# An antibody Fv against an AlpA family phage regulatory protein

One arginine stood out on the target, a bacterial AlpA family phage regulatory protein. Lying on a strand, it met the starting antibody through a backbone hydrogen bond, an aromatic ring and a salt bridge at once. All structures and binding outcomes described here were computed, not measured.

Target: MGTETDRIVRESERAQITGRSASQWRRDEAAGNAPLRVRLGAKAVGWKLSELLNWVSSRQSVTVIPGVPYTGKKRGRPAKNHTAAA

Starting Fv: VH: EVQLVESGGGVVQPGGSLRLSCAASGFTFSDYQMHWVRQAPGKGLEWVSVINGDGSKTYYADSVKGRFSISRDDSKNSLYLQMNSLRTEDTALYYCAKRGFDDGDDDDDDLNALDVWGQGTTVTVSS VL: QSVLTQPPSASGTPGQRVTISCSGSSSIIGRRFINWYQQLPGTAPKLLIYSDSNRPSGVPDRFSGSKSGTSASLAISGLQSEDEADYYCAAFETNRYVVFGGGTKLTVL

This is the structural model for those sequences.
């Protein structure tokens, strides 16, 4: 639809926009890190496109340093997994 | 079995401080937004504060903003509420509560509920 | 901010059907999911209904939720003495906070 017009997005398009699997998105929702669902009717739910796009734009970029050989483990890979999950 | 157990309540004079704790078990604590809700004697439920799963966002009811601080320590599966500058109207039973999680694909499932509550811990603020 | 309004009390006799209303704006009632909590005397609240009409495991099917327009309802059919409790409707308005109704004390006569 015309540019900038908000609309309600259903699950399959939500996954395309966010790049998150259904189960990962459910965890994002449980954590309070995803936009709230919006009810469309008796059995229909979705998300506002504008809120999904805001969620996407707020993701932090990851910088990869090209040409530096990966020498392992310098960012606490496995040993800090459970404590860094927060 | 999912459990939440509050502690740290007590009797304190106006202007005093208390720190409440909520010990969580039976679920991956860091995945869930957590809430404090209180109930004054003979009154209804009043939402107090929330912290999201990664701890990066906190929000407060206007009645406690600037005086209470919510935090979490995921390595200890614990939620906290630091209460400063306490007033007599803060007297209540304080509950911690977990936001629900449903990993089904059903379009009518809802993750926006407080599905598990603790038993509460009592805070009494009196002179 | 949004407000959810409930009658302060309701009553019925065993075997009756009782309804408890929850009124609010179309933005909260029409767009958000309404949950219901039961608080038995001296106990913590327990989730009774979520997502407007769904029952968690262990909640008897005589409890049902519905909504229409600017009102949500909790219905209890086949009323039993153990149903005597306080009932709260609630909704997440944002990821920032939960709105609770004022609560309804149900008396079983």
């Amino acid at each position: 639809m015309g540019t900038e017009t908000d609309r309600i997005v259903r699950e399959s398009e939500r996954a395309q926009i966010t790049g998150r699997s259904a189960s990962q998105w459910r965890r994002d929702e449980a954590a309070g890190n995803a936009p709230l669902r919006v009810r469309l009717g008796a059995k229909a739910v979705g998300w506002k496109l504008s809120e999904l796009l805001n969620w996407v734009s707020s993701r932090q970029s990851v910088t990869v340093i090209p040409g530096v050989p990966y020498t392992g483990k310098k960012r606490g890979r496995p040993a800090k997994n459970h404590t860094a999950a927060a | 079995e999912v459990q939440l157990v509050e502690s740290g309540g007590g009797v304190v004079q106006p202007g005093g401080s208390l720190r409440l704790s909520c010990a969580a078990s039976g679920f991956t604590f860091s995945d869930y937004q957590m809430h404090w809700v209180r109930q004054a004697p003979g009154k209804g439920l009043e939402w107090v504060s929330v912290i999201n799963g990664d701890g990066s966002k906190t929000y407060y009811a206007d009645s406690v903003k600037g005086r209470f601080s919510i935090s979490r320590d995921d390595s200890k599966n614990s939620l906290y509420l630091q209460m400063n500058s306490l007033r007599t109207e803060d007297t209540a039973l304080y509950y911690c509560a977990k936001r629900g999680f449903d990993d089904g694909d059903d379009d009518d499932d809802d993750l926006n509920a407080l599905d598990v509550w603790g038993q509460g811990t009592t805070v009494t603020v009196s002179s | 901010q949004s407000v959810l309004t409930q009658p302060p009390s309701a009553s019925g006799t065993p075997g009756q059907r009782v309804t408890i209303s929850c009124s609010g704006s179309s933005s909260i009632i029409g767009r958000r999911f309404i949950n219901w909590y039961q608080q038995l005397p001296g106990t913590a609240p327990k989730l009774l209904i979520y997502s407007d009409s769904n029952r968690p495991s262990g909640v008897p099917d005589r409890f049902s939720g519905s909504k229409s327009g600017t009102s949500a309802s909790l219905a209890i059919s086949g009323l039993q003495s153990e149903d005597e409790a306080d009932y709260y409707c609630a909704a997440f308005e944002t990821n920032r906070y939960v709105v609770f109704g004022g609560g309804t004390k149900l008396t079983v006569l």

Heavy- and light-chain residues carry the prefixes H: and L:, while target residues have none. Numbering is sequential along each chain and follows no antibody scheme.

That arginine was R39. The light chain covered it and the neighbouring L36 and R37, while the heavy chain gathered around a helix end at A30 and A31.

## Round 1: H:Y32→L

H:Y32, in CDR-H1, rested against A30. With leucine, predicted affinity showed no real departure from the starting design, which was retained. Leucine covered the same alanine, suggesting that this small nonpolar contact did not need an aromatic ring.

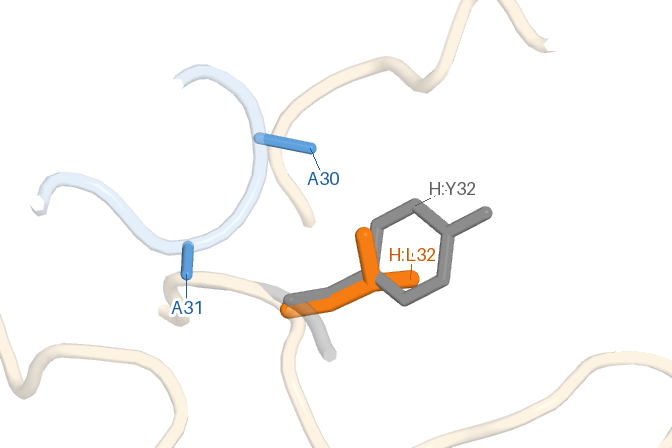
H:Y32→L beside A30 and A31, with the old side chain gray, the new one orange and target residues blue. Dashes in these pictures mark polar contacts in a single prediction; only those that persist from model to model count as bonds in the text.

## Round 2: H:D105→F

H:D105, in CDR-H3, had no lasting contact with the target. Phenylalanine made for a worse predicted binder and was dropped. The complex could not be modelled reliably, and no lost contact explained the decline.

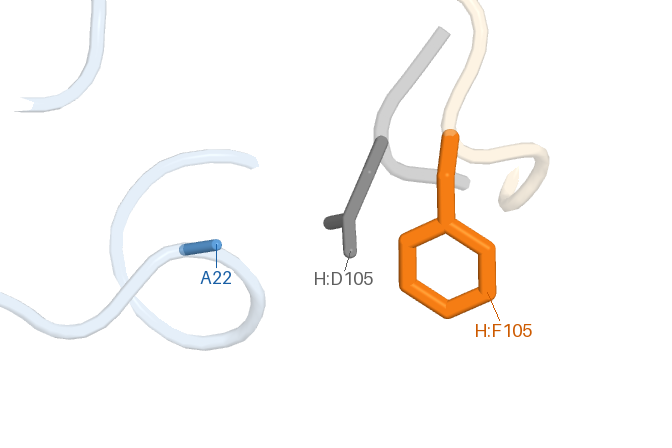
H:D105→F, shown with A22.

## Round 3: L:F33→R

The ring of L:F33, in CDR-L1, lay against R37, R39 and V45. The computed verdict on arginine was greatly reduced binding, with no dependable pose. The edit probably exchanged useful packing for repulsion between positive charges, and it was rejected.

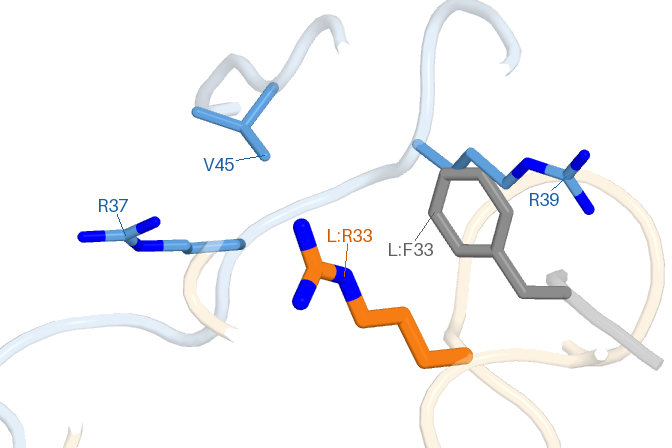
L:F33→R with R37, R39 and V45.

## Round 4: H:D54→N

H:D54, in CDR-H2, only grazed N33. Calculations indicated that asparagine favored complex formation, and this became the best design so far.

The local contact stayed marginal. Elsewhere, H:N52 settled against A31, H:D102 met R37, and H:D107 formed a salt bridge with K43. Removing the charge may have helped indirectly.

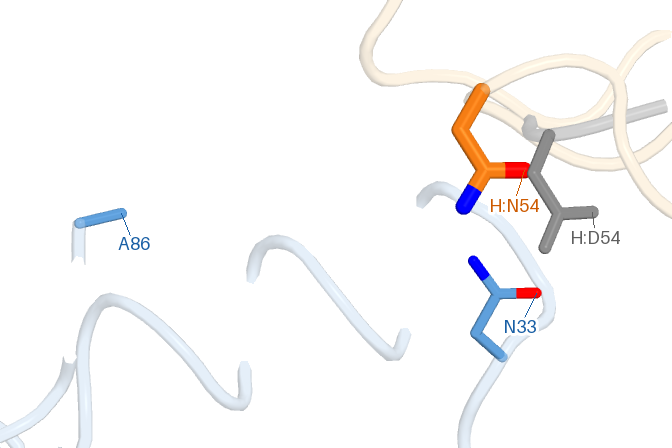
H:D54→N with N33 and A86.

## Round 5: L:T94→F

L:T94, in CDR-L3, brushed L36. After the edit to phenylalanine, predicted affinity was far lower, so threonine stayed. No reliable arrangement emerged, perhaps because the position had too little room for a ring.

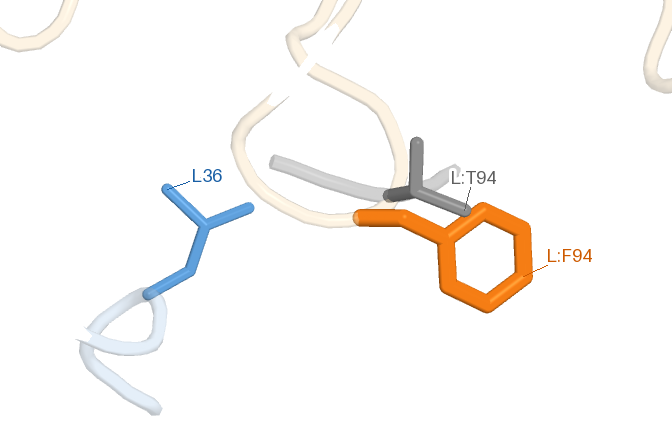
L:T94→F beside L36.

## Round 6: H:R99→H

H:R99, at the base of CDR-H3, lightly touched E29, A30, G32 and L36. Histidine brought a steep predicted decline from the best design so far and was discarded. The pose was uncertain. Shorter and mostly neutral, histidine may have lacked the reach or charge suited to the region around E29.

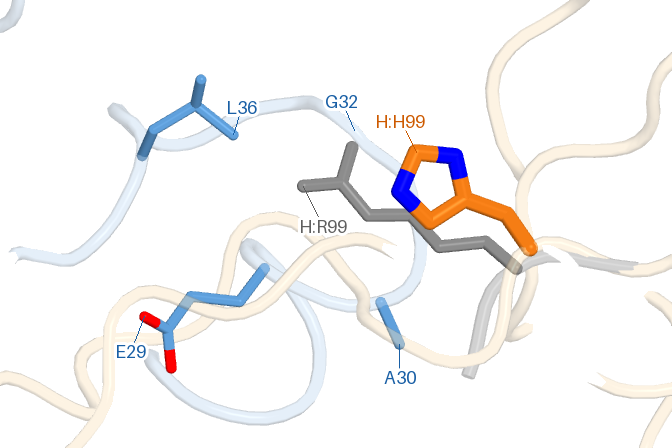
H:R99→H with E29, A30, G32 and L36.

## Round 7: H:Y32→A

H:Y32 still rested on A30. Alanine made for a worse binder in the model and was not kept.

It scarcely reached A30 and A31, and CDR-H3 lost contacts with R26, R37 and K43. Since leucine had been tolerated, the position appeared to need nonpolar bulk.

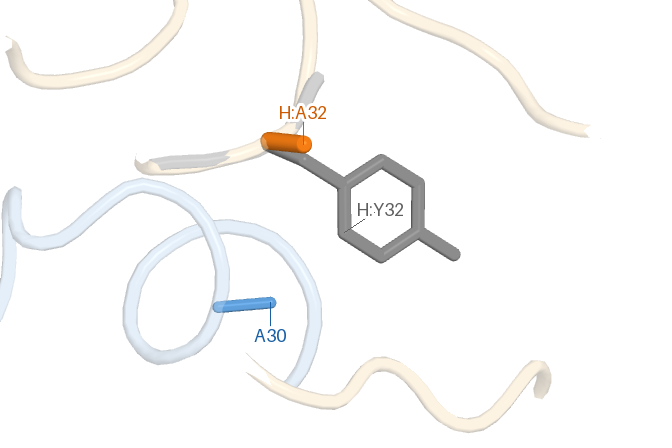
H:Y32→A beside A30.

## Round 8: L:R32→Y

L:R32, in CDR-L1, lay along L36 and formed a salt bridge with E51. The verdict on tyrosine was sharply reduced predicted binding, and it was rejected. No trustworthy pose remained. A ring might cover a leucine, but it could not replace the charge pairing.

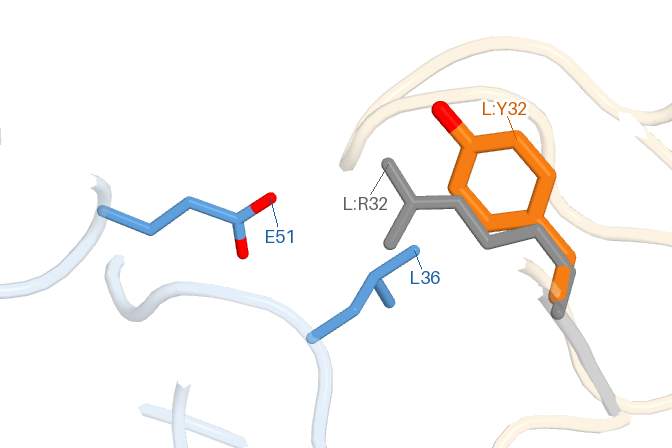
L:R32→Y with L36 and E51.

## Round 9: L:R32→H

The same arginine, contacting L36 and E51, next became histidine. Calculations indicated that this strongly disfavored complex formation, again leaving the pose unresolved. Arginine stayed. Both replacements suggested a need for its long, flexible, positive side chain.

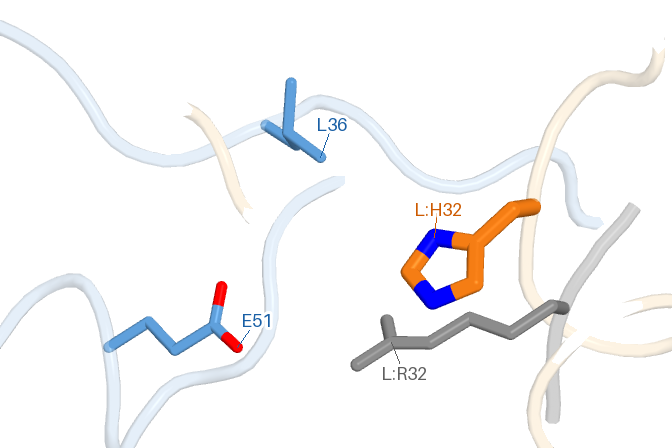
L:R32→H with L36 and E51.

## Round 10: L:R31→L

L:R31, in CDR-L1, held its positive charge close to K48. After the edit to leucine, predicted affinity was higher, and the edit was carried forward.

The binder shifted. L:L31 made a backbone hydrogen bond with R39, as the starting arginine once had, and L:R32 bonded to the backbone of R37. The contacts gained in round 4 disappeared. Relief of repulsion probably contributed, since leucine itself showed no side-chain packing.

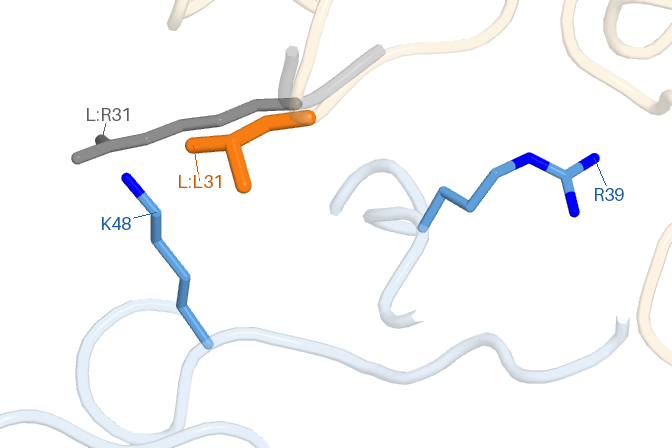
L:R31→L with R39 and K48.

## Round 11: H:S56→V

H:S56, in CDR-H2, made no persistent target contact. Valine left predicted affinity about level with the best design so far and was not adopted.

It too stayed clear of the target. H:N52 regained A31 while H:D31 lost a salt bridge with R27, changes that may have offset each other.

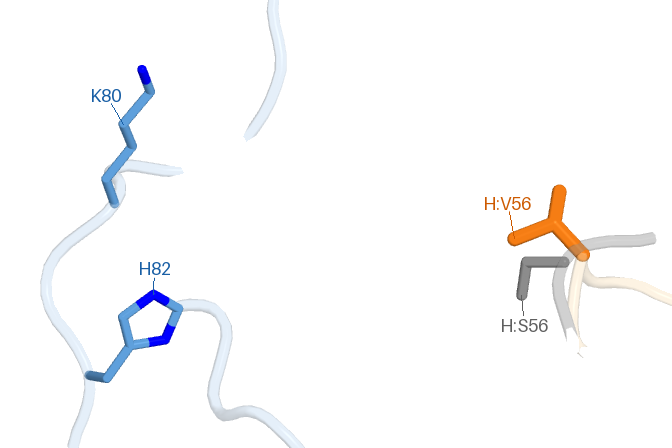
H:S56→V, shown with K80 and H82.

## Round 12: H:D31→E and H:D103→R

H:D31, in CDR-H1, had a salt bridge with R27 and a backbone hydrogen bond with A31. H:D103, in CDR-H3, had no regular partner. Together, the edits made for a better predicted binder, and both were kept.

H:E31 preserved only the backbone bond, and H:R103 found no stable contact. As the pose moved, H:N52 packed against A31, H:R99 against A30 and H:D102 against R37. A better overall fit was plausible, but neither edit could be credited alone.

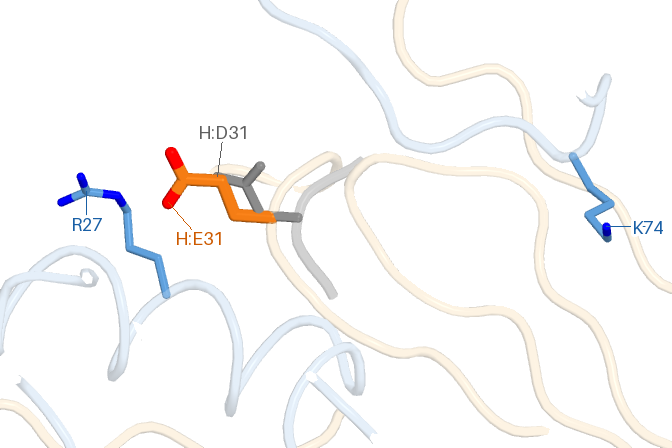
H:D31→E with R27 and K74.

## Round 13: H:Y32→F and H:D106→Y

H:Y32 covered A30, while H:D106, in CDR-H3, had no settled contact. The computed verdict on the pair was essentially unchanged binding, so neither was adopted in this round.

H:F32 still covered A30, consistent with a need for bulk. H:Y106 hydrogen-bonded to E11 and lay against R37 and V45. H:D107 also met K43, and L:S51 bonded to R39. These additional contacts brought no clear predicted gain.

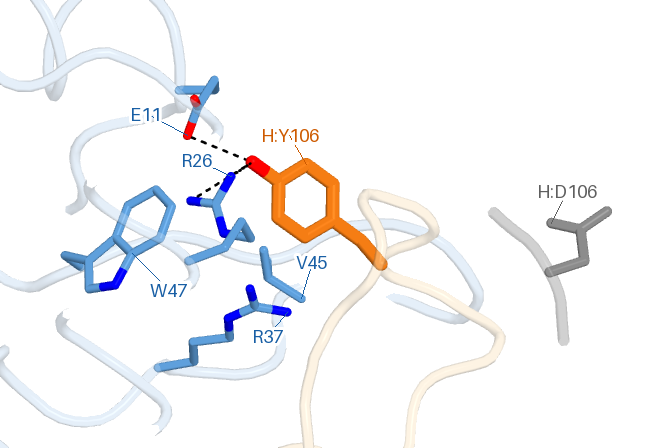
H:D106→Y with E11, R26, R37, V45 and W47.

## Round 14: H:F101→P, H:D106→Y, H:D108→T and L:E93→D

In CDR-H3, H:F101 packed against R26 and A30, while H:D106 and H:D108 lacked consistent partners. L:E93, in CDR-L3, skimmed L36. Calculations indicated that the combination favored complex formation, and all four edits were carried forward.

In a shifted pose, H:Y106 hydrogen-bonded to E11 and R14, packed against E11, A22, R26 and R37, and made a backbone-mediated bond with R37. H:T108 and H:D109 added backbone-mediated bonds with R39 and R37, respectively, and H:T108 lay against K43. H:P101 made no lasting contact, H:D102 lost R26 and R37, and L:D93 still skimmed L36.

Tyrosine suited such a site, offering a ring for arginine side chains and a hydroxyl for polar groups. It had brought no gain in the previous combination, however, so the credit belonged to the set.

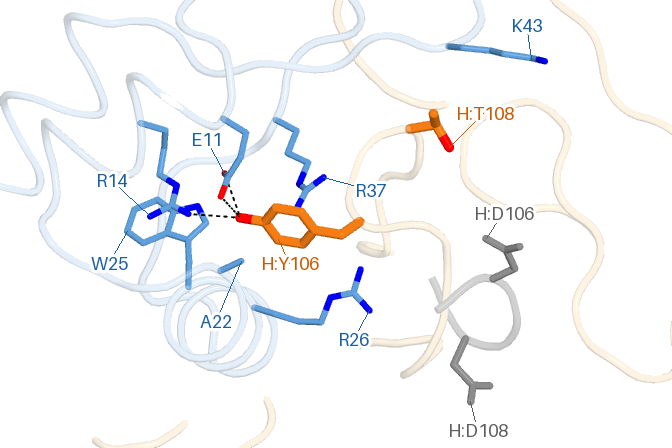
H:D106→Y and H:D108→T with E11, R14, A22, R26, R37 and K43.

## Round 15: H:N52→S, L:L31→E, L:F33→Y and L:T94→L

H:N52, in CDR-H2, packed against A31 and G32 and hydrogen-bonded to N33 and the G32 backbone. L:L31 had its backbone bond with R39, L:F33 covered R37 through R39 and V45, and L:T94 just reached L36 and E51.

After these edits, predicted affinity was far lower, and the set was rejected. No credible pose was found. Shortening H:N52 or crowding the light-chain contacts might have contributed, but the causes could not be separated.

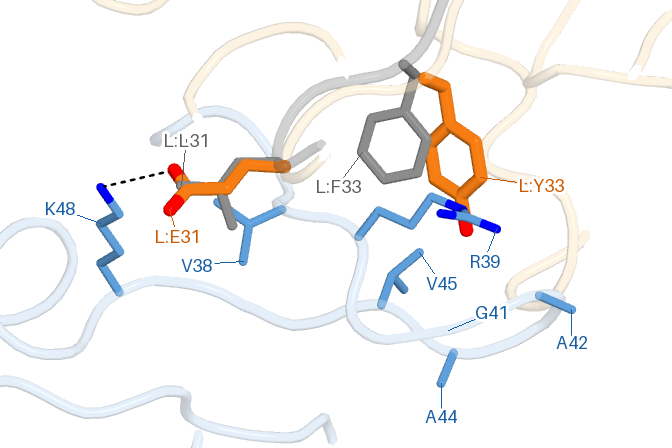
L:F33→Y and L:L31→E with V38, R39, V45 and K48.

## Round 16: H:D109→F, L:G30→I, L:S51→E and L:D93→A

H:D109 and L:S51, the latter in CDR-L2, made backbone-mediated hydrogen bonds with R37 and R39, respectively. L:G30 grazed R39, and L:D93 grazed L36. The combination brought a large predicted decline from the best design so far and was discarded.

H:F109 traded the R37 bond for packing on V45, and L:I30 had no steady partner. L:E51 and L:A93 kept their predecessors' contacts. The pose shifted, bringing L:N95 to G32, A34 and L36, but H:R99 lost E29 and A30, and H:Y106 lost its bond to E11. Those losses probably outweighed the gains, though no single edit could be blamed.

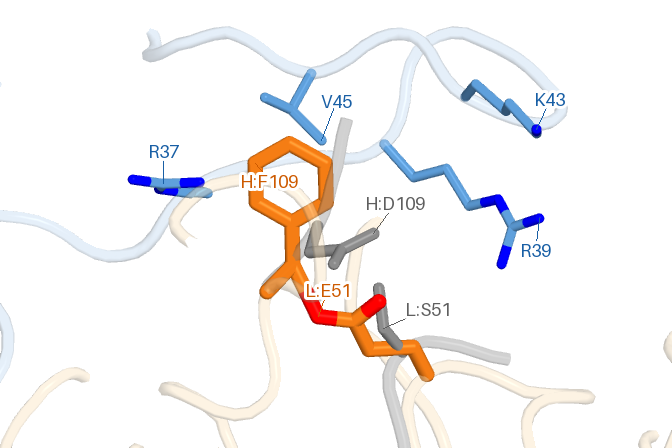
H:D109→F and L:S51→E with R37, R39, K43 and V45.

## The resulting design

The best design came from round 14. It carried H:D31→E, H:D54→N, H:F101→P, H:D103→R, H:D106→Y, H:D108→T, L:R31→L and L:E93→D. Its interface was modelled with confidence, and its predicted binding was far better than that of the start.

Final Fv: VH: EVQLVESGGGVVQPGGSLRLSCAASGFTFSEYQMHWVRQAPGKGLEWVSVINGNGSKTYYADSVKGRFSISRDDSKNSLYLQMNSLRTEDTALYYCAKRGPDRGDYDTDDLNALDVWGQGTTVTVSS VL: QSVLTQPPSASGTPGQRVTISCSGSSSIIGLRFINWYQQLPGTAPKLLIYSDSNRPSGVPDRFSGSKSGTSASLAISGLQSEDEADYYCAAFDTNRYVVFGGGTKLTVL

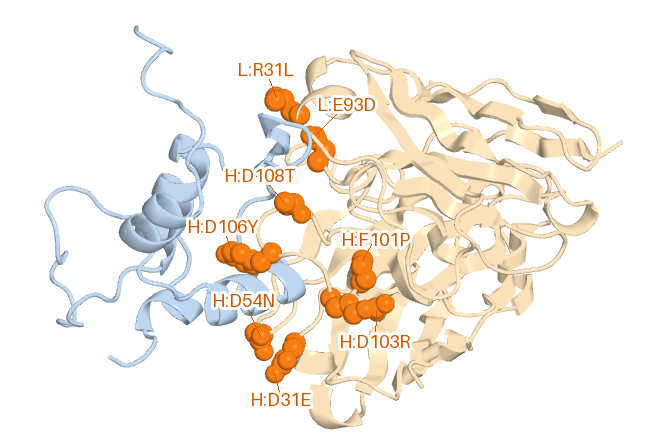
The final complex, with the target pale blue, the binder pale orange and side chains that differ from the start as orange spheres.

## What this target wants from a binder

Along R37 to R39, the predictions favored a phenylalanine at L:33, backbone hydrogen bonds and an uncharged leucine at L:31. The acidic L:D52 paired with R39 throughout the starting and final interfaces, and L:F92 covered L36, though neither was varied. Arginine was preferred at L:32, even though its salt bridge with E51 was absent from the final model.

From E29 to N33, the predictions favored nonpolar bulk at H:32, arginine at H:99 and a neutral amide at H:54, alongside the hydrogen bonds of H:Q33, H:N52 and H:G53. The patch around E11, R14 and R26 accommodated tyrosine at H:106, with a predicted gain only as part of a wider set of edits.

The predictions argued against positive charge at L:31 or L:33, rings in place of L:R32 or H:R99, alanine at H:32, and phenylalanine at L:94 or H:105.